User: What kind of surface does the binder cover on this DUF3471 domain-containing protein from Hymenobacter?

The target sequence is MSYRYVGILLFLLMACFSAKAQTRKPKTVAPNTLFQGIWAVGPNENAEFEVRGSRLTYVEFPDTPVRYRITPTTLTIFNEDGPSVCRIRKLTKDSLVYVTSGGFTVRLYKRR

The starting design, an 80-residue minibinder, is DRELREEFSEILQEEAERFPGSPELFERYARAEMLKILRRLREEARRSGDARGRRAFNYVADFLIEIRMYRHELERERAA

This is the structural model for those sequences.
């Protein structure tokens, strides 16, 4: 490999770094979009809750939908008494892992 | 809130210790205990205005998920 090509490669790497060294923001897919759907303990298990729009409805309590707020790191479920704040460990289109305020780790999968 | 959470966690542990070889019995009895407590708290809230009964509803929903997840852990251990 000639030294001419090494210089070109280094220049291109420098240009990539110099052209836009702006801070890269986290992934732009909105957490609310990822959170939509029906979540269950396993892909072939009955649902635990459904998220539709601004509402979260537990299957065990179908007449009592609750509101929620979600960020890349936090899921807040607004019960009657006040917020239940959970820490998100993973949120993709198919997987959700969060830690409840009591320290229990919940692992859910979006139903197919 | 924290007191209800700790009480529910103790029930989870007690039922798991009682049914170590049967994930199905664990889930059945743990759910039954949670729902009895919820019903009692809600009836007390209706009669006396105890706000805990109205609040326990959503905490029990989360805890039913925890029970299902723990049953799955027991099933995986049995299958291994």

Advisor: It covers several strands and their neighboring loops, where aromatic and aliphatic side chains mix with acidic ones. All structures and binding effects here are computed, not measured in a laboratory.

User: What do the binder swaps Arg55Ile and Met69Gln do?

Advisor: The ranking is essentially unchanged, so the starting design stays. Both positions lie in helix 3, but neither design docks convincingly enough to compare contacts.

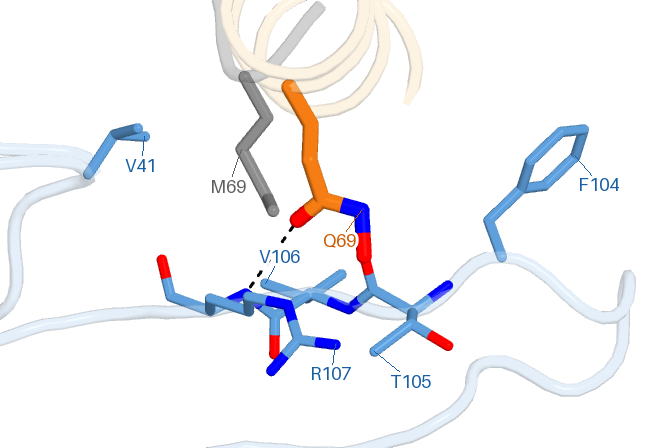
Met69Gln near target Val41 and Phe104 to Arg107, with the old side chain gray, the new one orange and target residues blue. Throughout, dashed lines are the polar contacts of just the one model drawn; a bond that most other predictions lack is treated as absent in the text.

User: And Phe57Glu?

Advisor: This mutant ranks lower than the start. An acid replaces an aromatic ring in helix 3, but with no reliable placement, the cause is unclear.

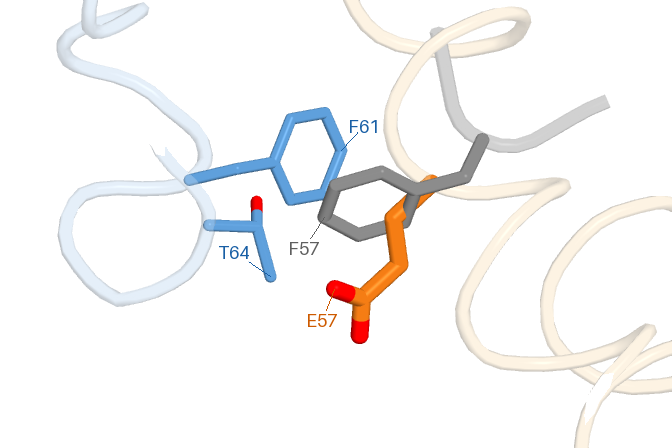
Phe57Glu with target Phe61 and Thr64.

User: What about Arg31Ala with Ile65Leu?

Advisor: The calculation disfavors the pair. Helix 2 loses a charge and helix 3 gets a differently branched side chain, yet docking remains uncertain and neither swap can be singled out.

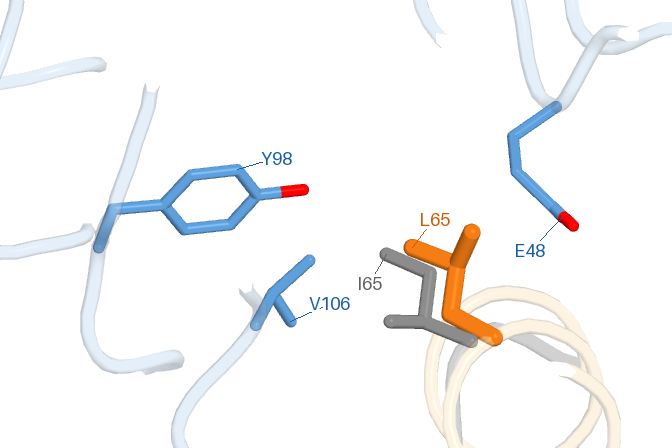
Ile65Leu with target Glu48, Tyr98 and Val106.

User: Leu64Arg?

Advisor: Predicted affinity falls. A positive charge replaces a hydrophobic side chain in helix 3, with no dependable contacts to explain the result.

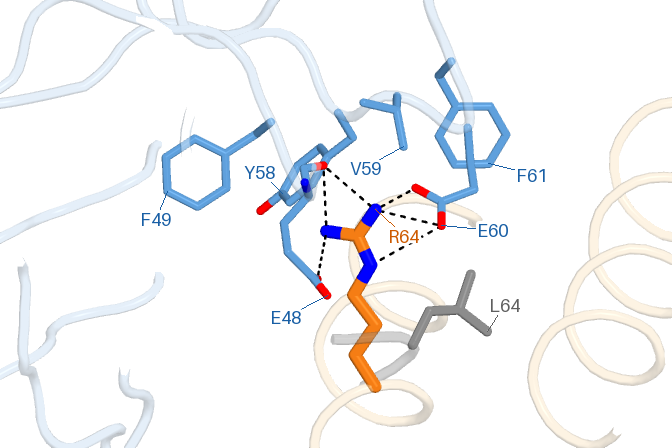
Leu64Arg with target Glu48, Tyr58 and Glu60.

User: How does His72Tyr fare?

Advisor: It ranks higher and becomes the best design so far. The binder now has a credible position, with Tyr72 of helix 3 resting against target Val41, Gly42 and Glu45. The larger ring probably covers this loop well enough to anchor the helix.

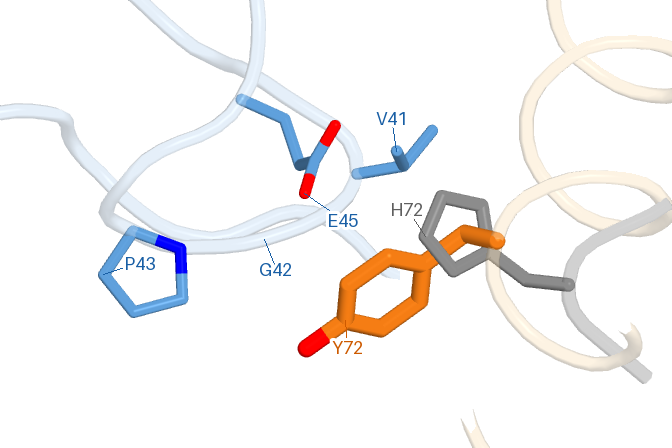
His72Tyr with target Val41, Gly42, Pro43 and Glu45.

User: Suppose we add Asn58Gly and Met69Gln.

Advisor: The modelled interaction gets stronger, and both are kept. Binder Asn58 hydrogen-bonds to target Asn79 and the Gly82 backbone, whereas Gly58 bonds through its own backbone to target Asp81. Like the methionine, Gln69 lies against target Phe104, Val106 and Arg107, but it adds hydrogen bonds to the backbone of Thr105 and Arg107. An amide suits such exposed strand backbone.

The binder also shifts: its Glu73 forms a salt bridge with target Arg107, and its Arg55 reaches target Asp81, which loses backbone bonds from binder Ala56 and Phe57. Neither swap can take sole credit.

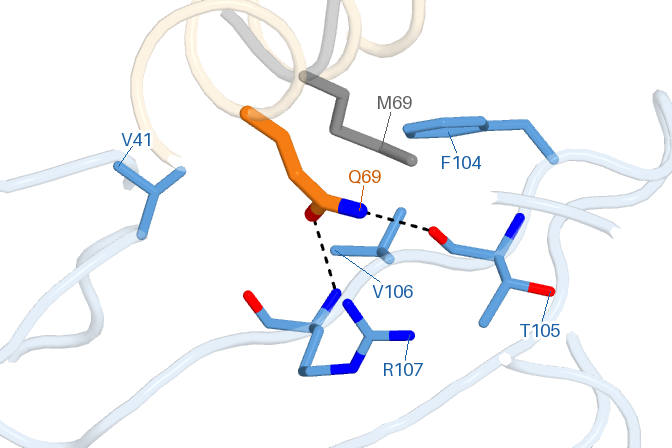
Met69Gln with target Phe104, Thr105, Val106 and Arg107.

User: What happens with Ala61Ser and Ile65Lys?

Advisor: Predicted affinity falls sharply. In the best design so far, Ala61 touches target Tyr58, and Ile65 meets target Glu48, Phe49 and Val106. The mutant has no reliable placement, perhaps because polar groups are costly in this largely hydrophobic patch.

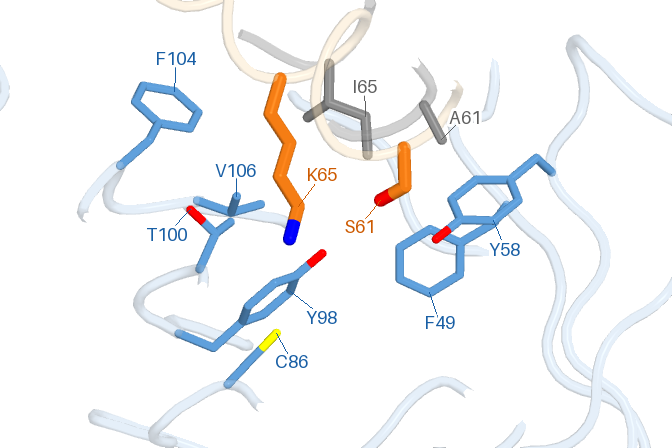
Ala61Ser and Ile65Lys with target Phe49, Tyr58 and Val106.

User: And Glu66Asp with Tyr70Met?

Advisor: That mutant ranks far lower and no longer docks convincingly. Before the swaps, binder Glu66 leans on target Phe104, while binder Tyr70 has no consistent partner.

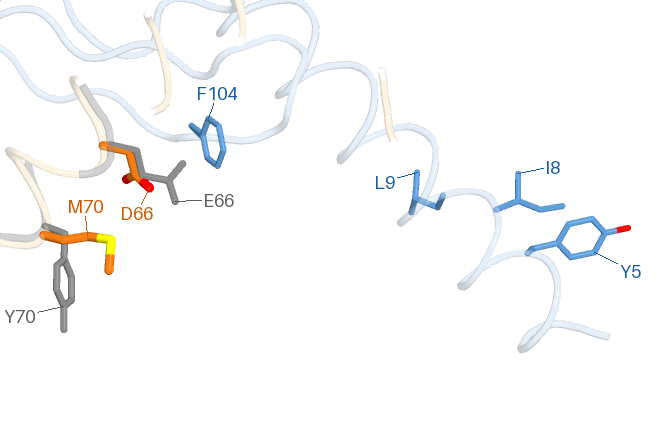
Glu66Asp and Tyr70Met with target Leu9 and Phe104.

User: What does Glu66Asp do alone?

Advisor: It is strongly disfavored by the calculation too, and is enough to unsettle the docking. Aspartate is a carbon shorter, so it probably offers target Phe104 less nonpolar surface and brings its charge closer to the helix.

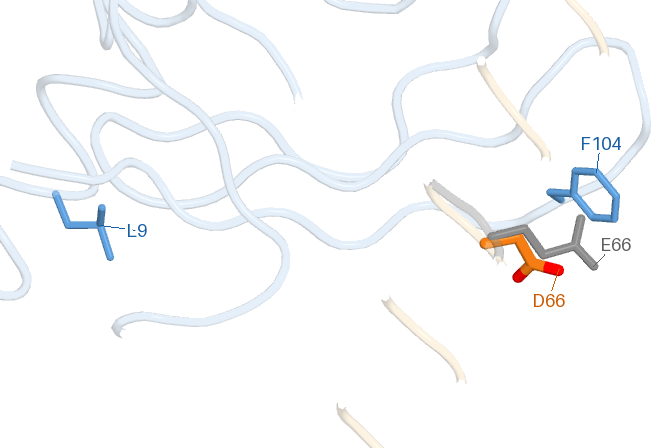
Glu66Asp with target Leu9 and Phe104.

User: How about Gly21Phe with Ile65Met?

Advisor: The modelled interaction gets much weaker, and the binder's placement becomes uncertain. Binder Gly21 sits in a loop with no regular target contact, while Ile65 is in the interface. A bulky ring could strain that loop, but this pair cannot show which swap is responsible.

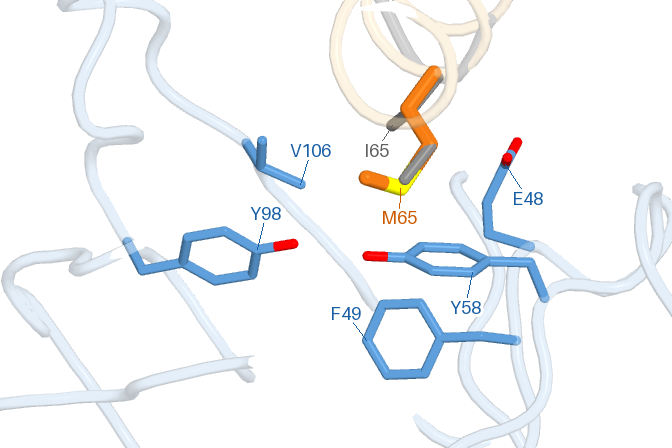
Ile65Met with target Glu48, Phe49, Tyr58 and Val106.

User: Phe57Lys with Glu66Met?

Advisor: The calculation favors this mutant, making it the best design so far. Phe57 touches target Tyr58, Phe61, Thr64 and Asn79; of these, Lys57 keeps Phe61. Met66 takes over the contact with target Phe104, plausibly a better match for that ring than an acid.

The binder shifts, bringing its Val60 onto target Phe61 and its Tyr70 onto target Phe104. In helix 2, Leu35 and Leu38 leave target Phe61, and Arg31 loses its salt bridge to target Glu60. The gain belongs to the pair.

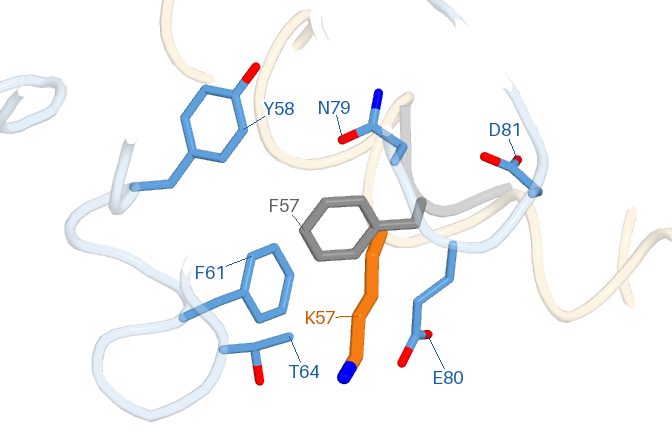
Phe57Lys with target Tyr58, Phe61, Thr64 and Asn79.

User: What if Met66Gln follows?

Advisor: Predicted affinity drops steeply. Gln66 still touches target Phe104, but the binder moves and its Tyr70 leaves that ring. Binder Arg31 and Leu38 regain their earlier contacts without making up the loss. Since glutamine and methionine are similar in length, hydrophobic character seems to matter here.

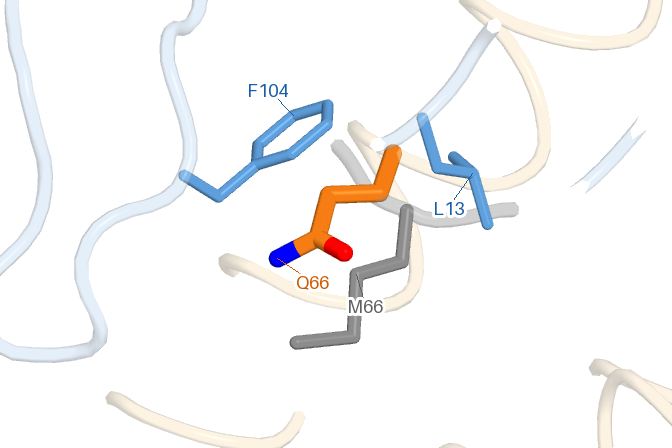
Met66Gln with target Leu13 and Phe104.

User: And Gln69Arg?

Advisor: It ranks much lower, with no trustworthy docking. Arginine probably cannot reproduce the glutamine's bonds to the backbone of target Thr105 and Arg107, and it would put a positive charge beside Arg107.

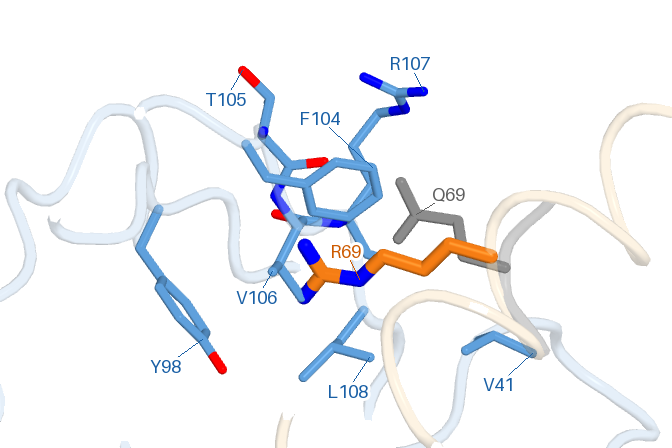
Gln69Arg with target Val41, Thr105 and Arg107.

User: What about Ile65Met by itself?

Advisor: Predicted affinity rises, and the swap is carried forward. In the current arrangement, Ile65 touches target Glu48 and Phe49. Met65 keeps Glu48 and trades Phe49 for Val106 and Leu108, probably because its longer, flexible chain reaches further across the strands. Binder Arg55 also settles against target Glu80. The earlier decline with this swap may therefore reflect Gly21Phe, or the different residues then at 57 and 66.

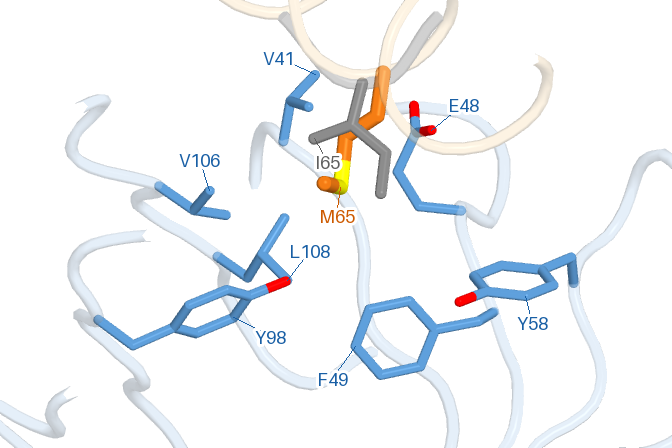
Ile65Met with target Glu48, Phe49, Val106 and Leu108.

User: How does Leu35Pro do?

Advisor: The calculation heavily disfavors it. Neither residue holds a steady target contact, but proline probably distorts helix 2. Elsewhere, binder Glu6 loses target Gly102, and binder Ser9 and Tyr70 lose target Phe104.

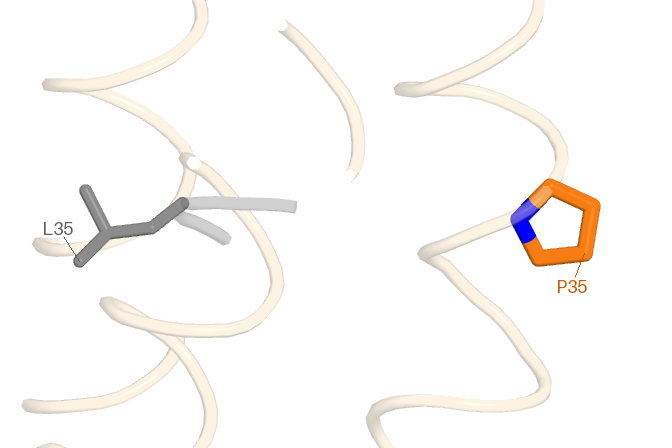
Leu35Pro, with no target residue close enough to draw.

User: Ala61Glu with Arg68Ala?

Advisor: The modelled interaction weakens greatly, and the binder has no clear placement. The pair removes the salt bridges from binder Arg68 to target Glu48 and Glu60, and puts an acid where the small Ala61 meets target Tyr58. Either could be costly beside these acidic residues.

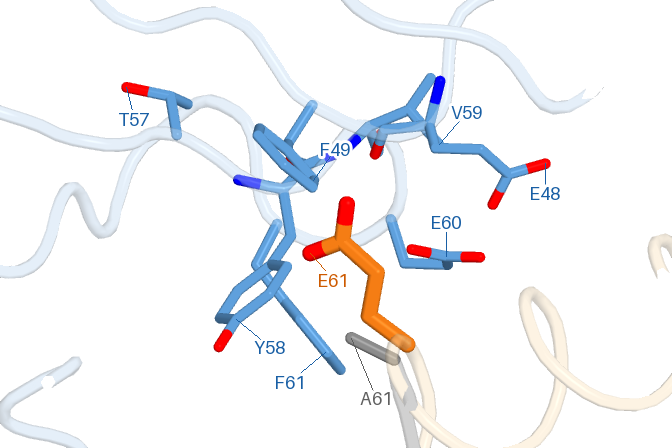
Ala61Glu with target Glu48, Tyr58 and Glu60.

User: And Arg42Glu with Arg55Ile?

Advisor: This mutant ranks far lower. Binder position 42, in helix 2, has no lasting target contact either way. Arg55 lies against target Glu80 and Asp81 and hydrogen-bonds to the Glu80 backbone, all of which Ile55 gives up. Other contacts rearrange, with binder Ser9 leaving target Phe104. Losing positive charge near an acidic loop is a plausible cause, though the swaps are not separated.

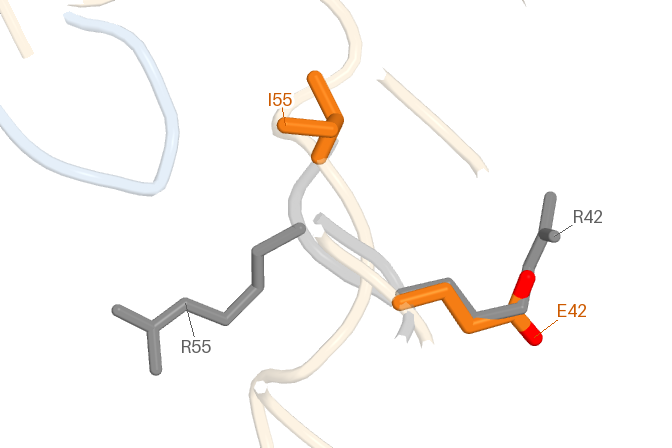
Arg42Glu and Arg55Ile, with no target residue close enough to draw.

User: What does Ile67Val do?

Advisor: Predicted affinity falls a long way. Neither side chain at this helix 3 position consistently touches the target, and binder Leu12 replaces Ser9 against target Phe104. These contacts do not explain so large a drop.

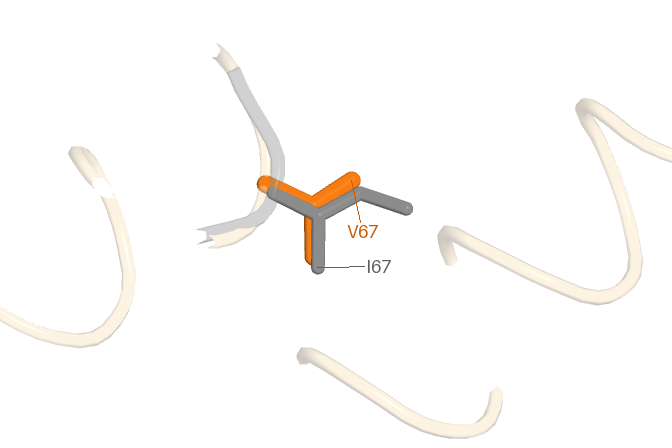
Ile67Val, with no target residue close enough to draw.

User: Which design is best overall?

Advisor: The one carrying Phe57Lys, Asn58Gly, Ile65Met, Glu66Met, Met69Gln and His72Tyr. It ranks far higher than the start, and its interface is predicted with confidence.

Its sequence is DRELREEFSEILQEEAERFPGSPELFERYARAEMLKILRRLREEARRSGDARGRRAKGYVADFLMMIRQYRYELERERAA

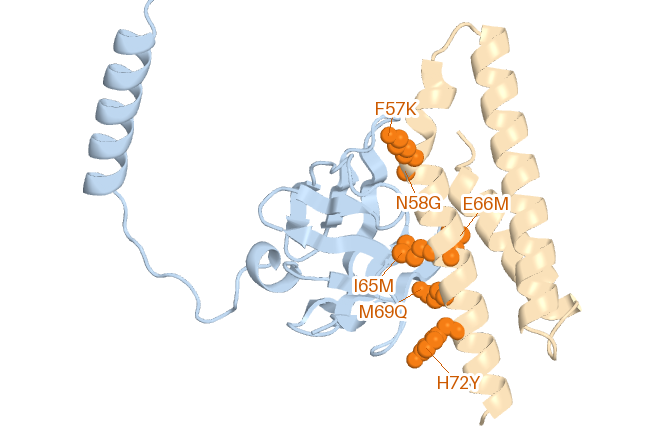
The whole final complex, with the target pale blue, the binder pale orange and side chains that differ from the start as orange spheres.

User: So what does this target want from a binder?

Advisor: The predictions favor one helix carrying most of the interface, with hydrophobic side chains over the strands. Binder Met65 reaches target Val106 and Leu108, Met66 and Tyr70 cover target Phe104, and Tyr72 lies on the target's Val41 loop. Single swaps support the choices at 65, 66 and 72 most directly.

Around these, the favored design has a glutamine at 69 bonding to the target's backbone, a small alanine at 61 against target Tyr58, and Lys57 and Val60 on target Phe61. Binder Arg68 pairs with target Glu48 and Glu60, while Arg55 meets target Glu80 and Asp81.

The calculation argues against aspartate or glutamine at 66, arginine at 69, and paired swaps that make 61 and 65 polar or remove those arginines. It also disfavors proline at 35 and valine at 67, so positions that do not touch the target need care too.